Mutating a minibinder against a Thermoflexus hugenholtzii PIN-domain protein

The target is a predicted PIN-domain nuclease and potential toxin-antitoxin system component from Thermoflexus hugenholtzii.

Target sequence, possibly one domain of the protein: MRFLLNMNMPRSLSKHLQDKGYSCRHAGDIGLSHAEDWQIIEEARRQEEIILTHDLDYGRLLAFTRQSSPSIIIFRTRRSQPDQIFQKLIDILPQVEEYLRRGSIIVVEDQIIRIRRLPFDEPRR

Starting minibinder sequence: QNRDDDEEDVVIDLRKGKVTRNKRPTPPFFEFDPEEEKRFLRRFMRRIRRRMRREGLDGEERRELREIFRRFYRAYQEIVREIRRRRRQ

The predicted pose of the binder on its target:
């Protein structure tokens, strides 16, 4: 799996993931420090990366525009120290790997994970 | 008959490892009233148009921005129609 961290994620998290053998980039390290959210989405799609973020707007963008990729993990945990985010991610990956391959928005809370498959389909009637 | 069941929301309880599959719901954090969705989409359309006006934009980059704008515009038109439909009683 390949990850792209946006600017609200700690850079040390990318090092933790790299030490575990994952491909991981941080927006600040690749010239995207001032990129708009839609630019981060397009870059992750191009590179087949999973976005890691704290920002619900990434989920909204994909949902409202009916996009099927990239997959996104949104952390909404009370504690957001890099080690805590890293451990949470590693713990959940076995359970969510298939959803991440298929295109999903995943919201990680302290006690639960919420997963919605992309694209958001709104059944009429 | 079961075609309405294709949409899935999944909730995993991290303490028990329990998985619950919901066939219908939009998760609450993605439920917005149509006026909020309209405002969100309009905001991003404005940002994309502003980007398209920047000097030094090559033709390929401009074409990419138009495609992204069309996605937002399509979504915007859908929500405007939804708002009008709700107003008609």
């Amino acid at each position: 799996m390949r990850f792209l961290l946006n600017m609200n994620m700690p850079r040390s998290l990318s090092k933790h993931l790299q030490d575990k053998g994952y491909s991981c980039r941080h927006a600040g390290d690749i010239g995207l420090s001032h990129a708009e959210d839609w630019q981060i989405i397009e870059e992750a799609r191009r590179q087949e990366e999973i976005i890691l973020t704290h920002d619900l707007d990434y989920g909204r963008l994909l949902a409202f525009t009916r996009q099927s990729s990239p997959s996104i993990i949104i952390f909404r945990t009370r504690r957001s120290q890099p080690d805590q985010i890293f451990q949470k991610l590693i713990d959940i990956l076995p359970q969510v790997e298939e959803y991440l391959r298929r295109g999903s928005i995943i919201v990680v809370e302290d006690q639960i994970i919420r997963i919605r498959r992309l694209p958001f389909d709104e059944p009429r009637r | 008959q079961n075609r309405d069941d294709d949409e899935e929301d999944v909730v995993i309880d991290l303490r028990k490892g329990k998985v619950t599959r919901n066939k219908r719901p939009t998760p609450p954090f993605f439920e917005f009233d149509p006026e909020e969705e309209k405002r969100f989409l309009r905001r991003f359309m404005r940002r994309i148009r502003r980007r398209m006006r920047r000097e030094g934009l090559d033709g390929e980059e401009r074409r990419e921005l138009r495609e992204i704008f069309r996605r937002f515009y399509r979504a915007y038109q859908e929500i405007v129609r939804e708002i009008r439909r709700r107003r008609r009683q």

All structures and binding effects described here are computed, and none is measured.

1. For E8D/L41N, predicted binding is far lower than for the starting design. Binder Leu41, in the first helix, originally rests against target Phe64, while loop residue Glu8 only grazes target Ile115, Arg116 and Arg117. The variant cannot be placed reliably on the target, so its contacts are unknown. Losing a hydrophobic leucine may matter more than shortening an acid, but the pair does not separate the two.

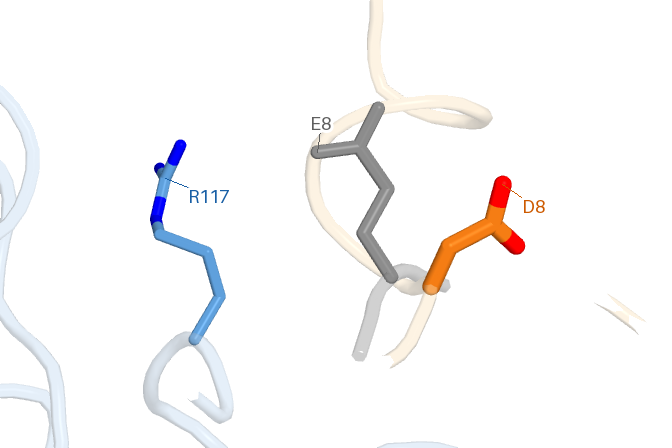
E8D near target Arg117, with the old side chain gray, the new one orange and the target blue. Throughout, dashed lines are the polar contacts of just the one model drawn; a bond that most other predictions lack is treated as absent in the text.

2. Assuming the binder acquires P25A/I68N, the complex is predicted to be more stable. In the binder's second helix, Asn68 keeps the contact that isoleucine makes with target Trp38, and its amide adds a hydrogen bond to target Glu42. The binder's loop proline only brushes target Arg116, and Ala25 has no lasting contact. Either mutation could be responsible, and both are carried forward.

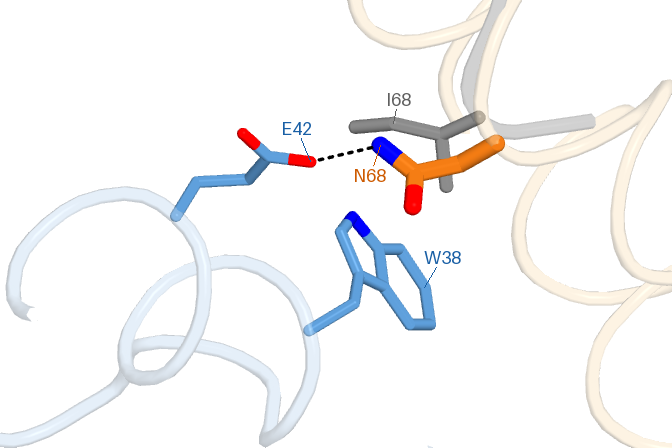
I68N with target Trp38 and Glu42.

3. With I48T/R51Y, the binder likely ranks below the best design so far. In its first helix, Ile48 lies against target Trp38, a contact the smaller, polar threonine does not hold. Binder Arg51 forms a salt bridge with target Glu36 and a hydrogen bond with Gln39, whereas tyrosine merely leans on Gln39. Either loss could explain the decline.

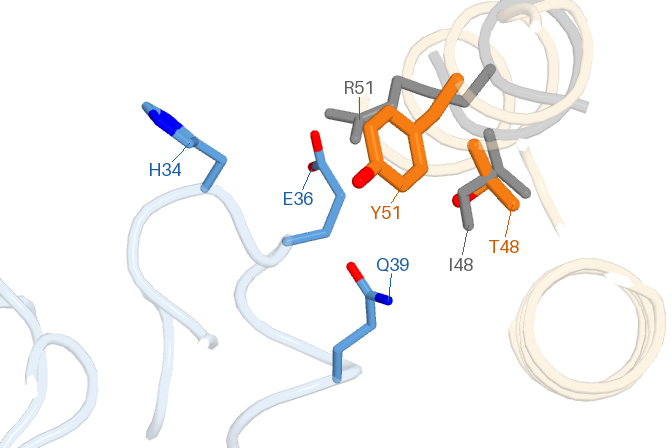
R51Y and I48T with target His34, Glu36 and Gln39, the old binder overlaid on the new pose.

4. For V10A/P28V, computed binding is lower. Binder Val10 sits in the first strand, touching target Tyr99 and Ile115. Alanine keeps the backbone hydrogen bond and contact with Ile115 but no longer reaches Tyr99, suggesting that side-chain bulk matters alongside strand pairing. Binder loop position 28 stays marginal as valine. The pose also shifts, and binder Phe29 loses target Arg114.

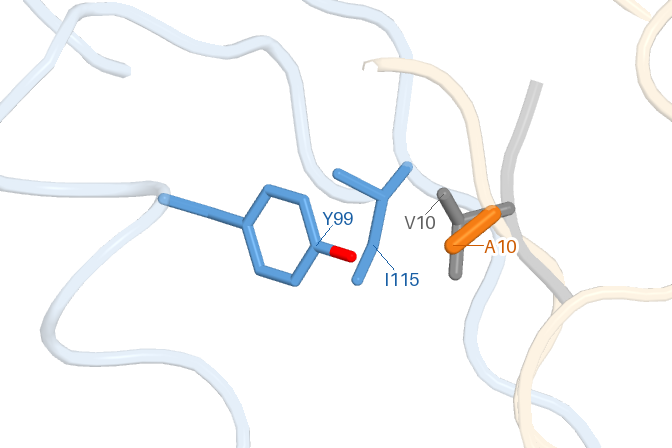
V10A with target Tyr99 and Ile115.

5. Once the binder acquires R3F/R47S, the modelled complex is more stable. In the first helix, binder Ser47 replaces arginine's salt bridge to target Glu36 with a hydrogen bond. Near the binder's N terminus, Arg3 skims target Arg117, while Phe3 finds no regular partner. Elsewhere, binder Glu37 gains a salt bridge with target Arg60. Removing positive charge near target Arg117 might help, but the cause is uncertain. Both mutations are kept.

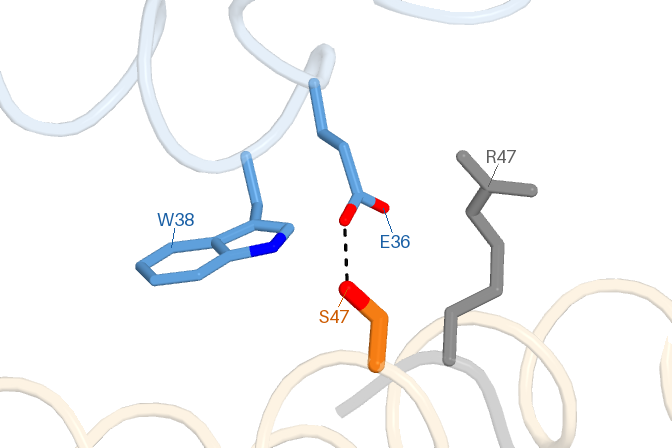
R47S with target Glu36 and Trp38.

6. With L41N/F72Y, the binder is expected to rank far below the best design so far. Tyr72, in its second helix, touches target Trp38, Leu61 and Thr65 just as phenylalanine does. Binder position 41 has only glancing contacts before and after, and binder Asn68 loses its hydrogen bond to target Glu42. These changes hardly explain so large a drop. L41N also appears in variant 1, so leucine may be supporting the binder's own fold.

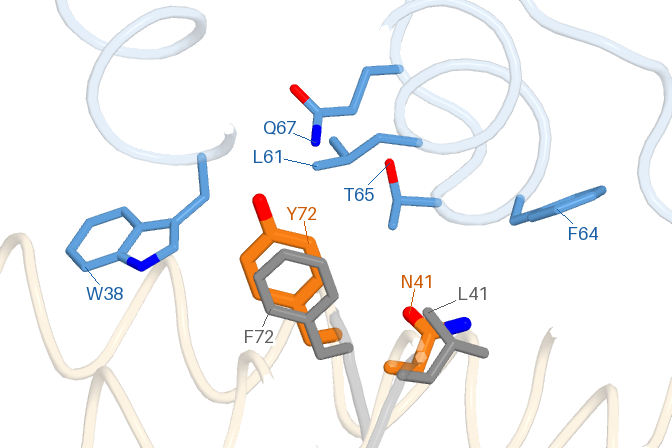
F72Y and L41N with target Trp38, Leu61, Phe64, Thr65 and Gln67.

7. For D5P/E8K, predicted binding holds roughly steady. Both positions lie in the binder's N-terminal loop and initially touch the target only lightly. Pro5 and Lys8 make backbone hydrogen bonds to target Arg117, and Lys8 pairs its charge with target Asp121. Binder Phe29 meanwhile loses target Ile105 and Ile115, which may offset the additions. Neither mutation is kept.

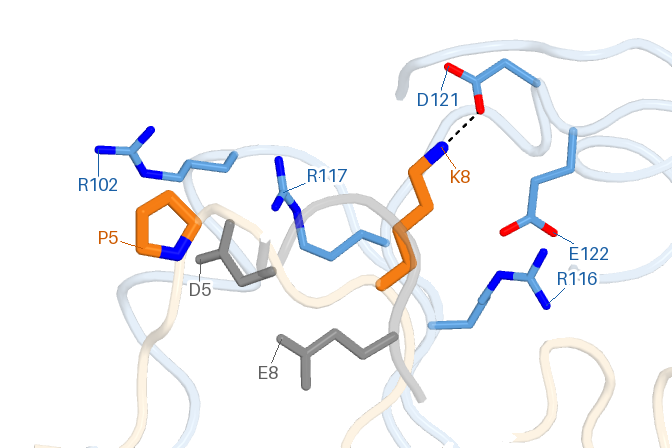
E8K and D5P with target Arg102, Arg116, Arg117, Asp121 and Glu122.

8. If the binder acquires F32Y/L41E, the complex is predicted to be much less stable. Binder loop residue Phe32 rests on target Phe64, but tyrosine loses that contact. Binder Glu41 gives up leucine's faint contact with target Thr65, and the pose shifts. Another polar replacement for Leu41 thus accompanies a steep fall, although Tyr32 may share the blame.

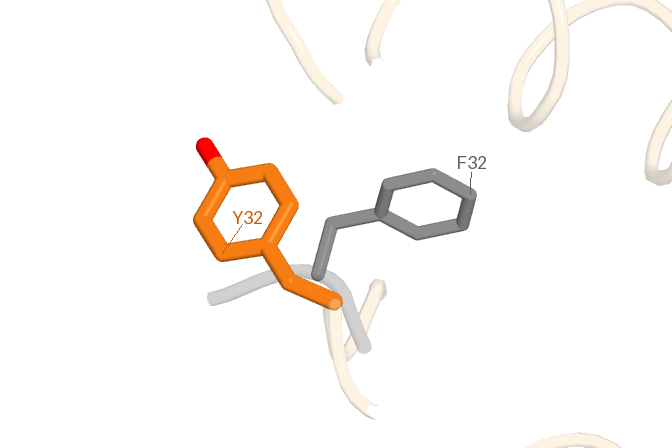
F32Y, with the old binder overlaid on the new pose and no target residue near enough to draw.

9. With E36S/F44I, the binder likely falls below the best design so far. In its first helix, Phe44 spans target Trp38 and Leu61, whereas isoleucine reaches only Leu61. Binder position 36 just grazes target Arg60 as either residue. The lost aromatic contact is the more plausible cause, even though several binder side chains newly meet target Phe64.

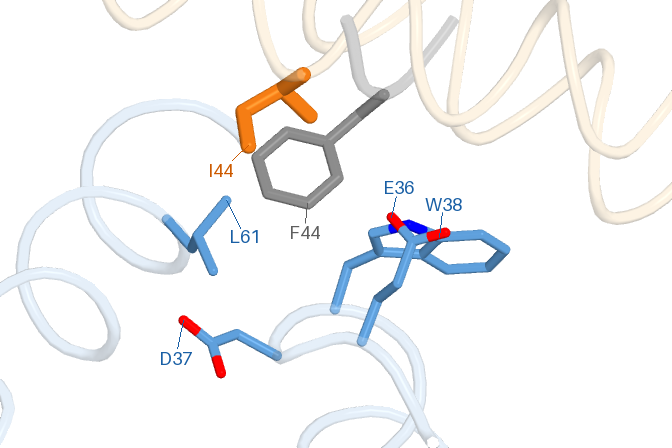
F44I with target Glu36, Asp37, Trp38 and Leu61.

10. For D6E/V11T, computed binding is about unchanged. In the binder's first strand, threonine has valine's branched shape and preserves its contact with target Ile112. In the binder's N-terminal loop, Glu6 loses the salt bridge that aspartate makes with target Arg117, which suggests that this pairing contributes little. The mutations are not carried forward.

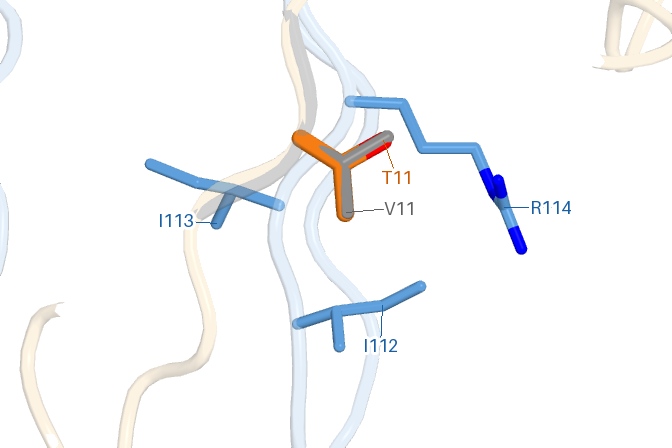
V11T with target Ile112, Ile113 and Arg114.

11. Assuming the binder acquires N68K/R81Q, the modelled complex is far less stable. Binder Lys68 still touches target Trp38 and turns the hydrogen bond with target Glu42 into a salt bridge. Binder position 81, further along the second helix, has no persistent contact either way. Elsewhere, binder Glu37 loses target Arg60 and binder Phe30 loses target Ala63. The contacts do not clearly account for the size of the drop.

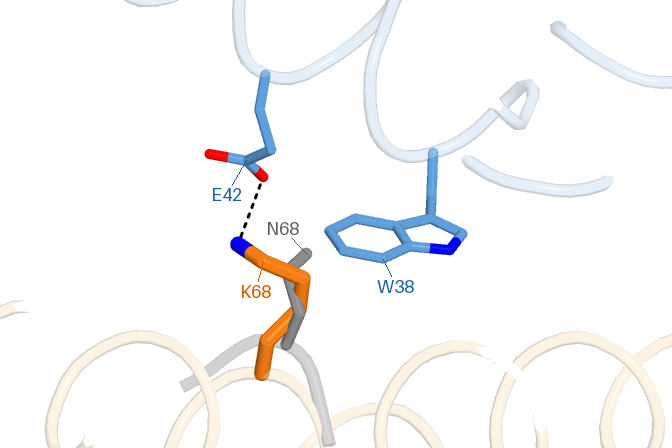
N68K with target Trp38 and Glu42.

12. With R15I/F29N, the binder is expected to rank below the best design so far. Its loop residue Phe29 nestles among target Ile105, Val107, Arg114, Ile115, Arg116 and Phe120, and the smaller asparagine retains only Val107. In another binder loop, Ile15 sits more firmly against target Gln111 than arginine does. Vacating much of a largely hydrophobic site, with no new polar bond there, probably outweighs that gain.

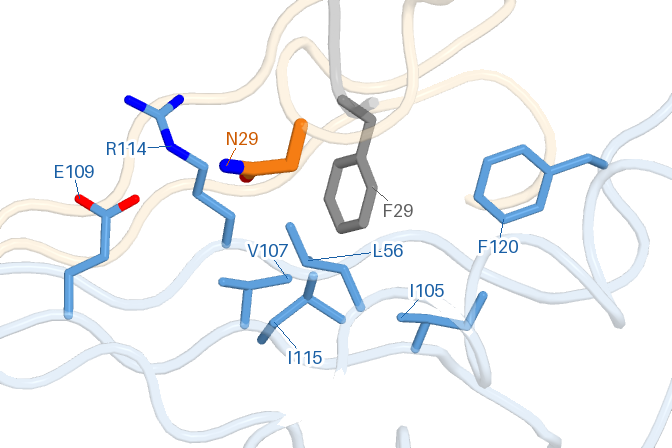
F29N with target Leu56, Ile105, Val107, Glu109, Arg114, Ile115 and Phe120.

13. For F29D/E78Q, predicted binding stays about level. Binder Asp29 gives up the ring's contacts, touches target Leu56 and forms a salt bridge with target Arg76, despite the like charge of target Glu109 nearby. In the binder's second helix, Gln78 loses glutamate's salt bridges with target Arg66 and Arg124. The new charge pair may compensate, so an aromatic ring is apparently not the only option at 29. The best design so far is unchanged.

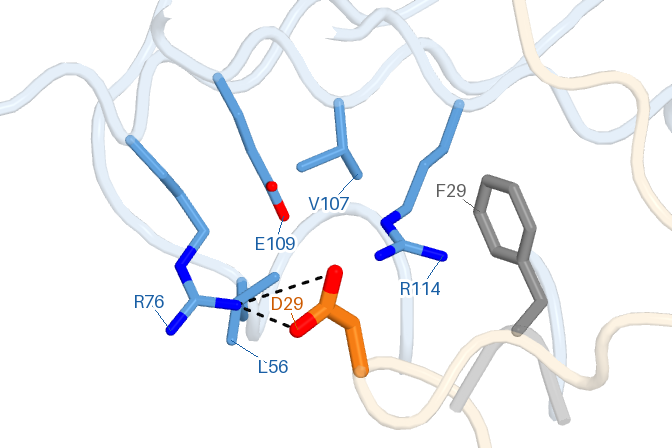
F29D with target Leu56, Arg76, Val107, Glu109 and Arg114, the old binder overlaid on the new pose.

14. Should the binder acquire F29Q/A75S, the complex is predicted to be less stable. Binder Gln29 trades the ring's site for contact with target Leu56 and a hydrogen bond to target Glu109, perhaps a poorer substitute than aspartate's salt bridge. In the second helix, binder Ala75 sits against target Thr65, while serine instead bonds to the backbone of target Phe64. Either exchange of nonpolar for polar contact could be costly.

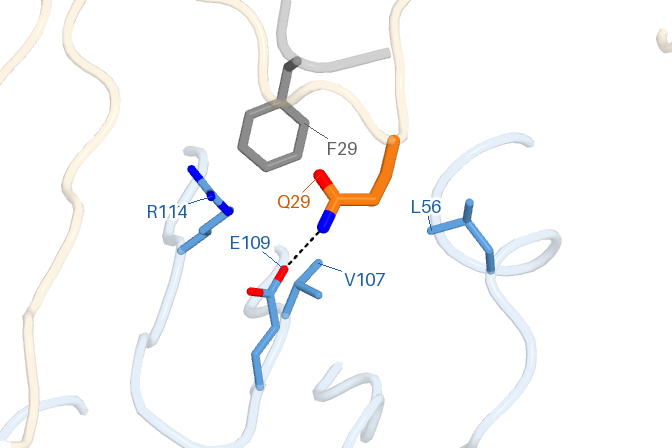
F29Q with target Leu56, Val107, Glu109 and Arg114, the old binder overlaid on the new pose.

15. With D6T/P28Q, the binder likely ranks alongside the best design so far. Binder Thr6 exchanges the salt bridge to target Arg117 for a backbone hydrogen bond to target Arg116. Binder Gln28 loses proline's slight contact with target Arg114. Both loop positions appear peripheral, and neither mutation is kept.

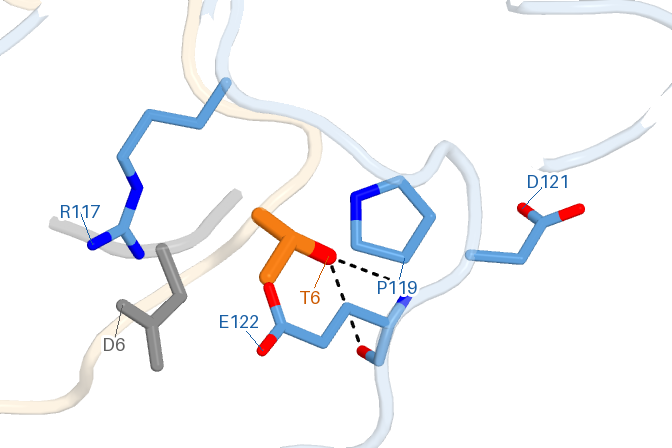
D6T with target Arg117, Pro119, Asp121 and Glu122.

16. For F44L/E78Q, computed binding is lower. Like isoleucine, leucine at binder position 44 holds target Leu61 but loses Trp38. Binder Gln78 again forfeits the salt bridges to target Arg66 and Arg124. Because E78Q is tolerated in variant 13, suspicion falls mainly on position 44, where hydrophobicity without the ring's reach seems insufficient.

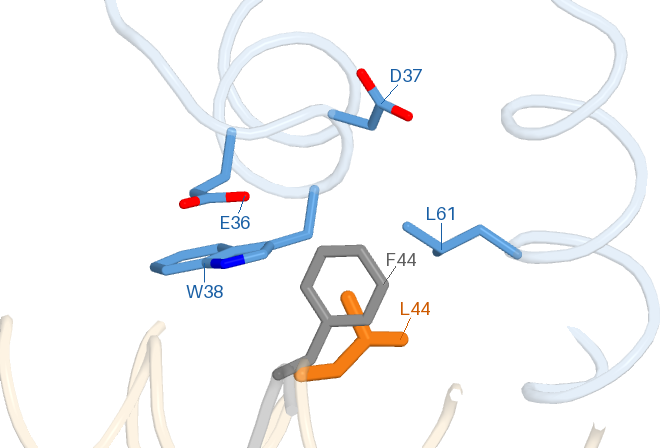
F44L with target Glu36, Asp37, Trp38 and Leu61.

17. Assuming the binder acquires S47N/I48F, the modelled complex is less stable. Both first-helix positions keep their partners: binder Asn47 hydrogen-bonds to target Glu36, and binder Phe48 lies against target Trp38. The larger side chains may fit less comfortably, and binder Arg21 loses its hydrogen bond to target Tyr99, but no clear cause emerges.

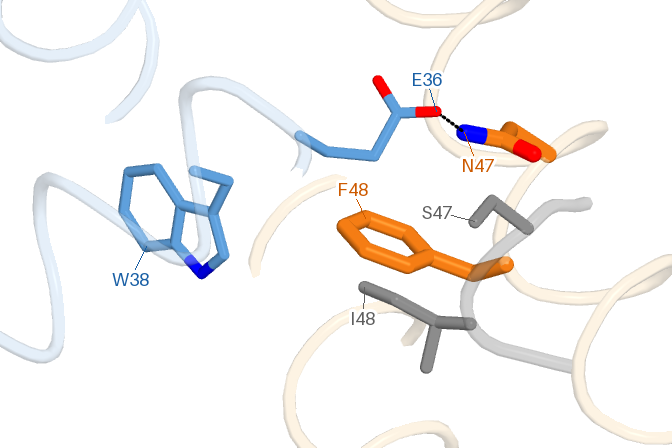
S47N and I48F with target Glu36 and Trp38.

18. With F30E/R71F, the binder is expected to rank far below the best design so far. Its loop residue Phe30 normally lodges among target Leu56, Gly59, Arg60, Ala63, Ile105 and Phe120. Binder Arg71, in the second helix, forms a salt bridge with target Glu42 and touches Gln67. The variant yields no dependable binding arrangement. Putting charge in a mostly nonpolar site and removing a salt bridge are both plausible causes.

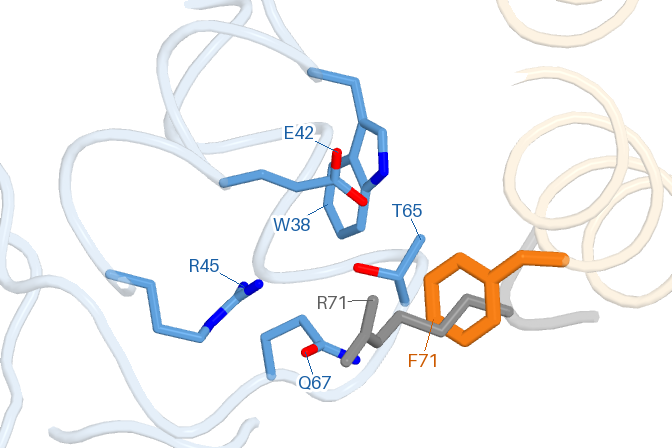
R71F with target Trp38, Glu42, Arg45, Thr65 and Gln67.

19. For N68I/F72Y, predicted binding is higher. Binder position 68 returns to isoleucine, touching target Trp38 and Glu42 without asparagine's hydrogen bond. Binder Tyr72 keeps phenylalanine's contacts with target Trp38, Leu61 and Thr65. A more hydrophobic, helix-friendly residue at 68 may help, though the contacts do not single out either mutation. Both are kept. The result points further toward L41N as the problem in variant 6, and cautions against crediting Asn68 for variant 2.

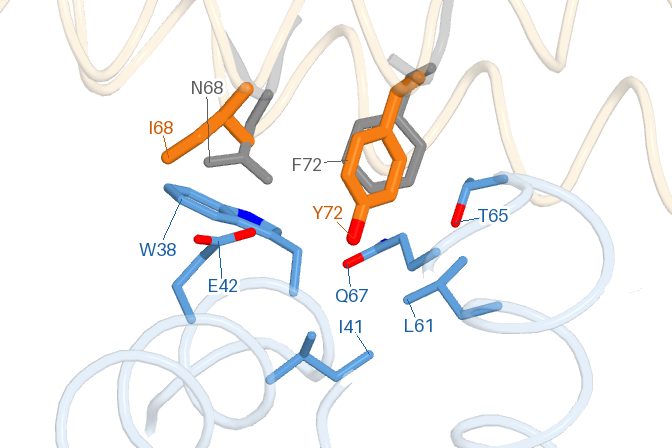
F72Y and N68I with target Trp38, Ile41, Glu42, Leu61, Thr65 and Gln67.

Variant 19 is the best design overall. It carries R3F/P25A/R47S/F72Y relative to the start, has a confidently modelled interface and is predicted to bind far better.

Final sequence: QNFDDDEEDVVIDLRKGKVTRNKRATPPFFEFDPEEEKRFLRRFMRSIRRRMRREGLDGEERRELREIFRRYYRAYQEIVREIRRRRRQ

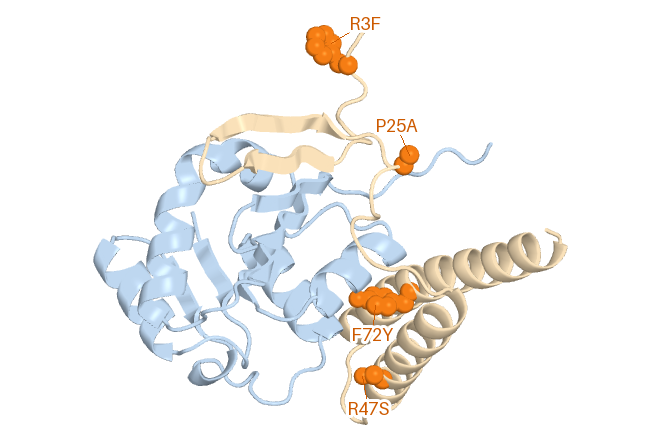
The final complex, with the target pale blue, the binder pale orange and side chains that differ from the start as orange spheres.

The predictions favor a binder that combines strand pairing with hydrophobic coverage, though paired mutations leave individual roles tentative. Binder Val10, Ile12 and Leu14 make backbone hydrogen bonds with target Ile115, Ile113 and Gln111, and position 10 seems to need enough bulk to reach target Tyr99. Binder Phe29 and Phe30 cover the surface around target Ile105 and Phe120, although aspartate at 29 is tolerated in a variant where it pairs with target Arg76.

Around target Trp38 and Leu61, the predictions favor phenylalanine at binder position 44, isoleucine at 48 and an aromatic ring at 72, with Ile68 beside Tyr72 in the best combination. Binder Phe32 meets target Phe64, and the small polar Ser47 ends up hydrogen-bonded to target Trp38. Salt bridges from binder Glu37 to target Arg60 and from binder Arg71 to target Glu42 flank these contacts.

The changes to avoid, by these predictions, are polar replacements for binder Leu41, aliphatic ones for Phe44, neutral amides at 29 and, less certainly, charge at 30 or 68. Extra polar bonds alone, including those from the binder's N-terminal loop, are no reliable route to better predicted binding.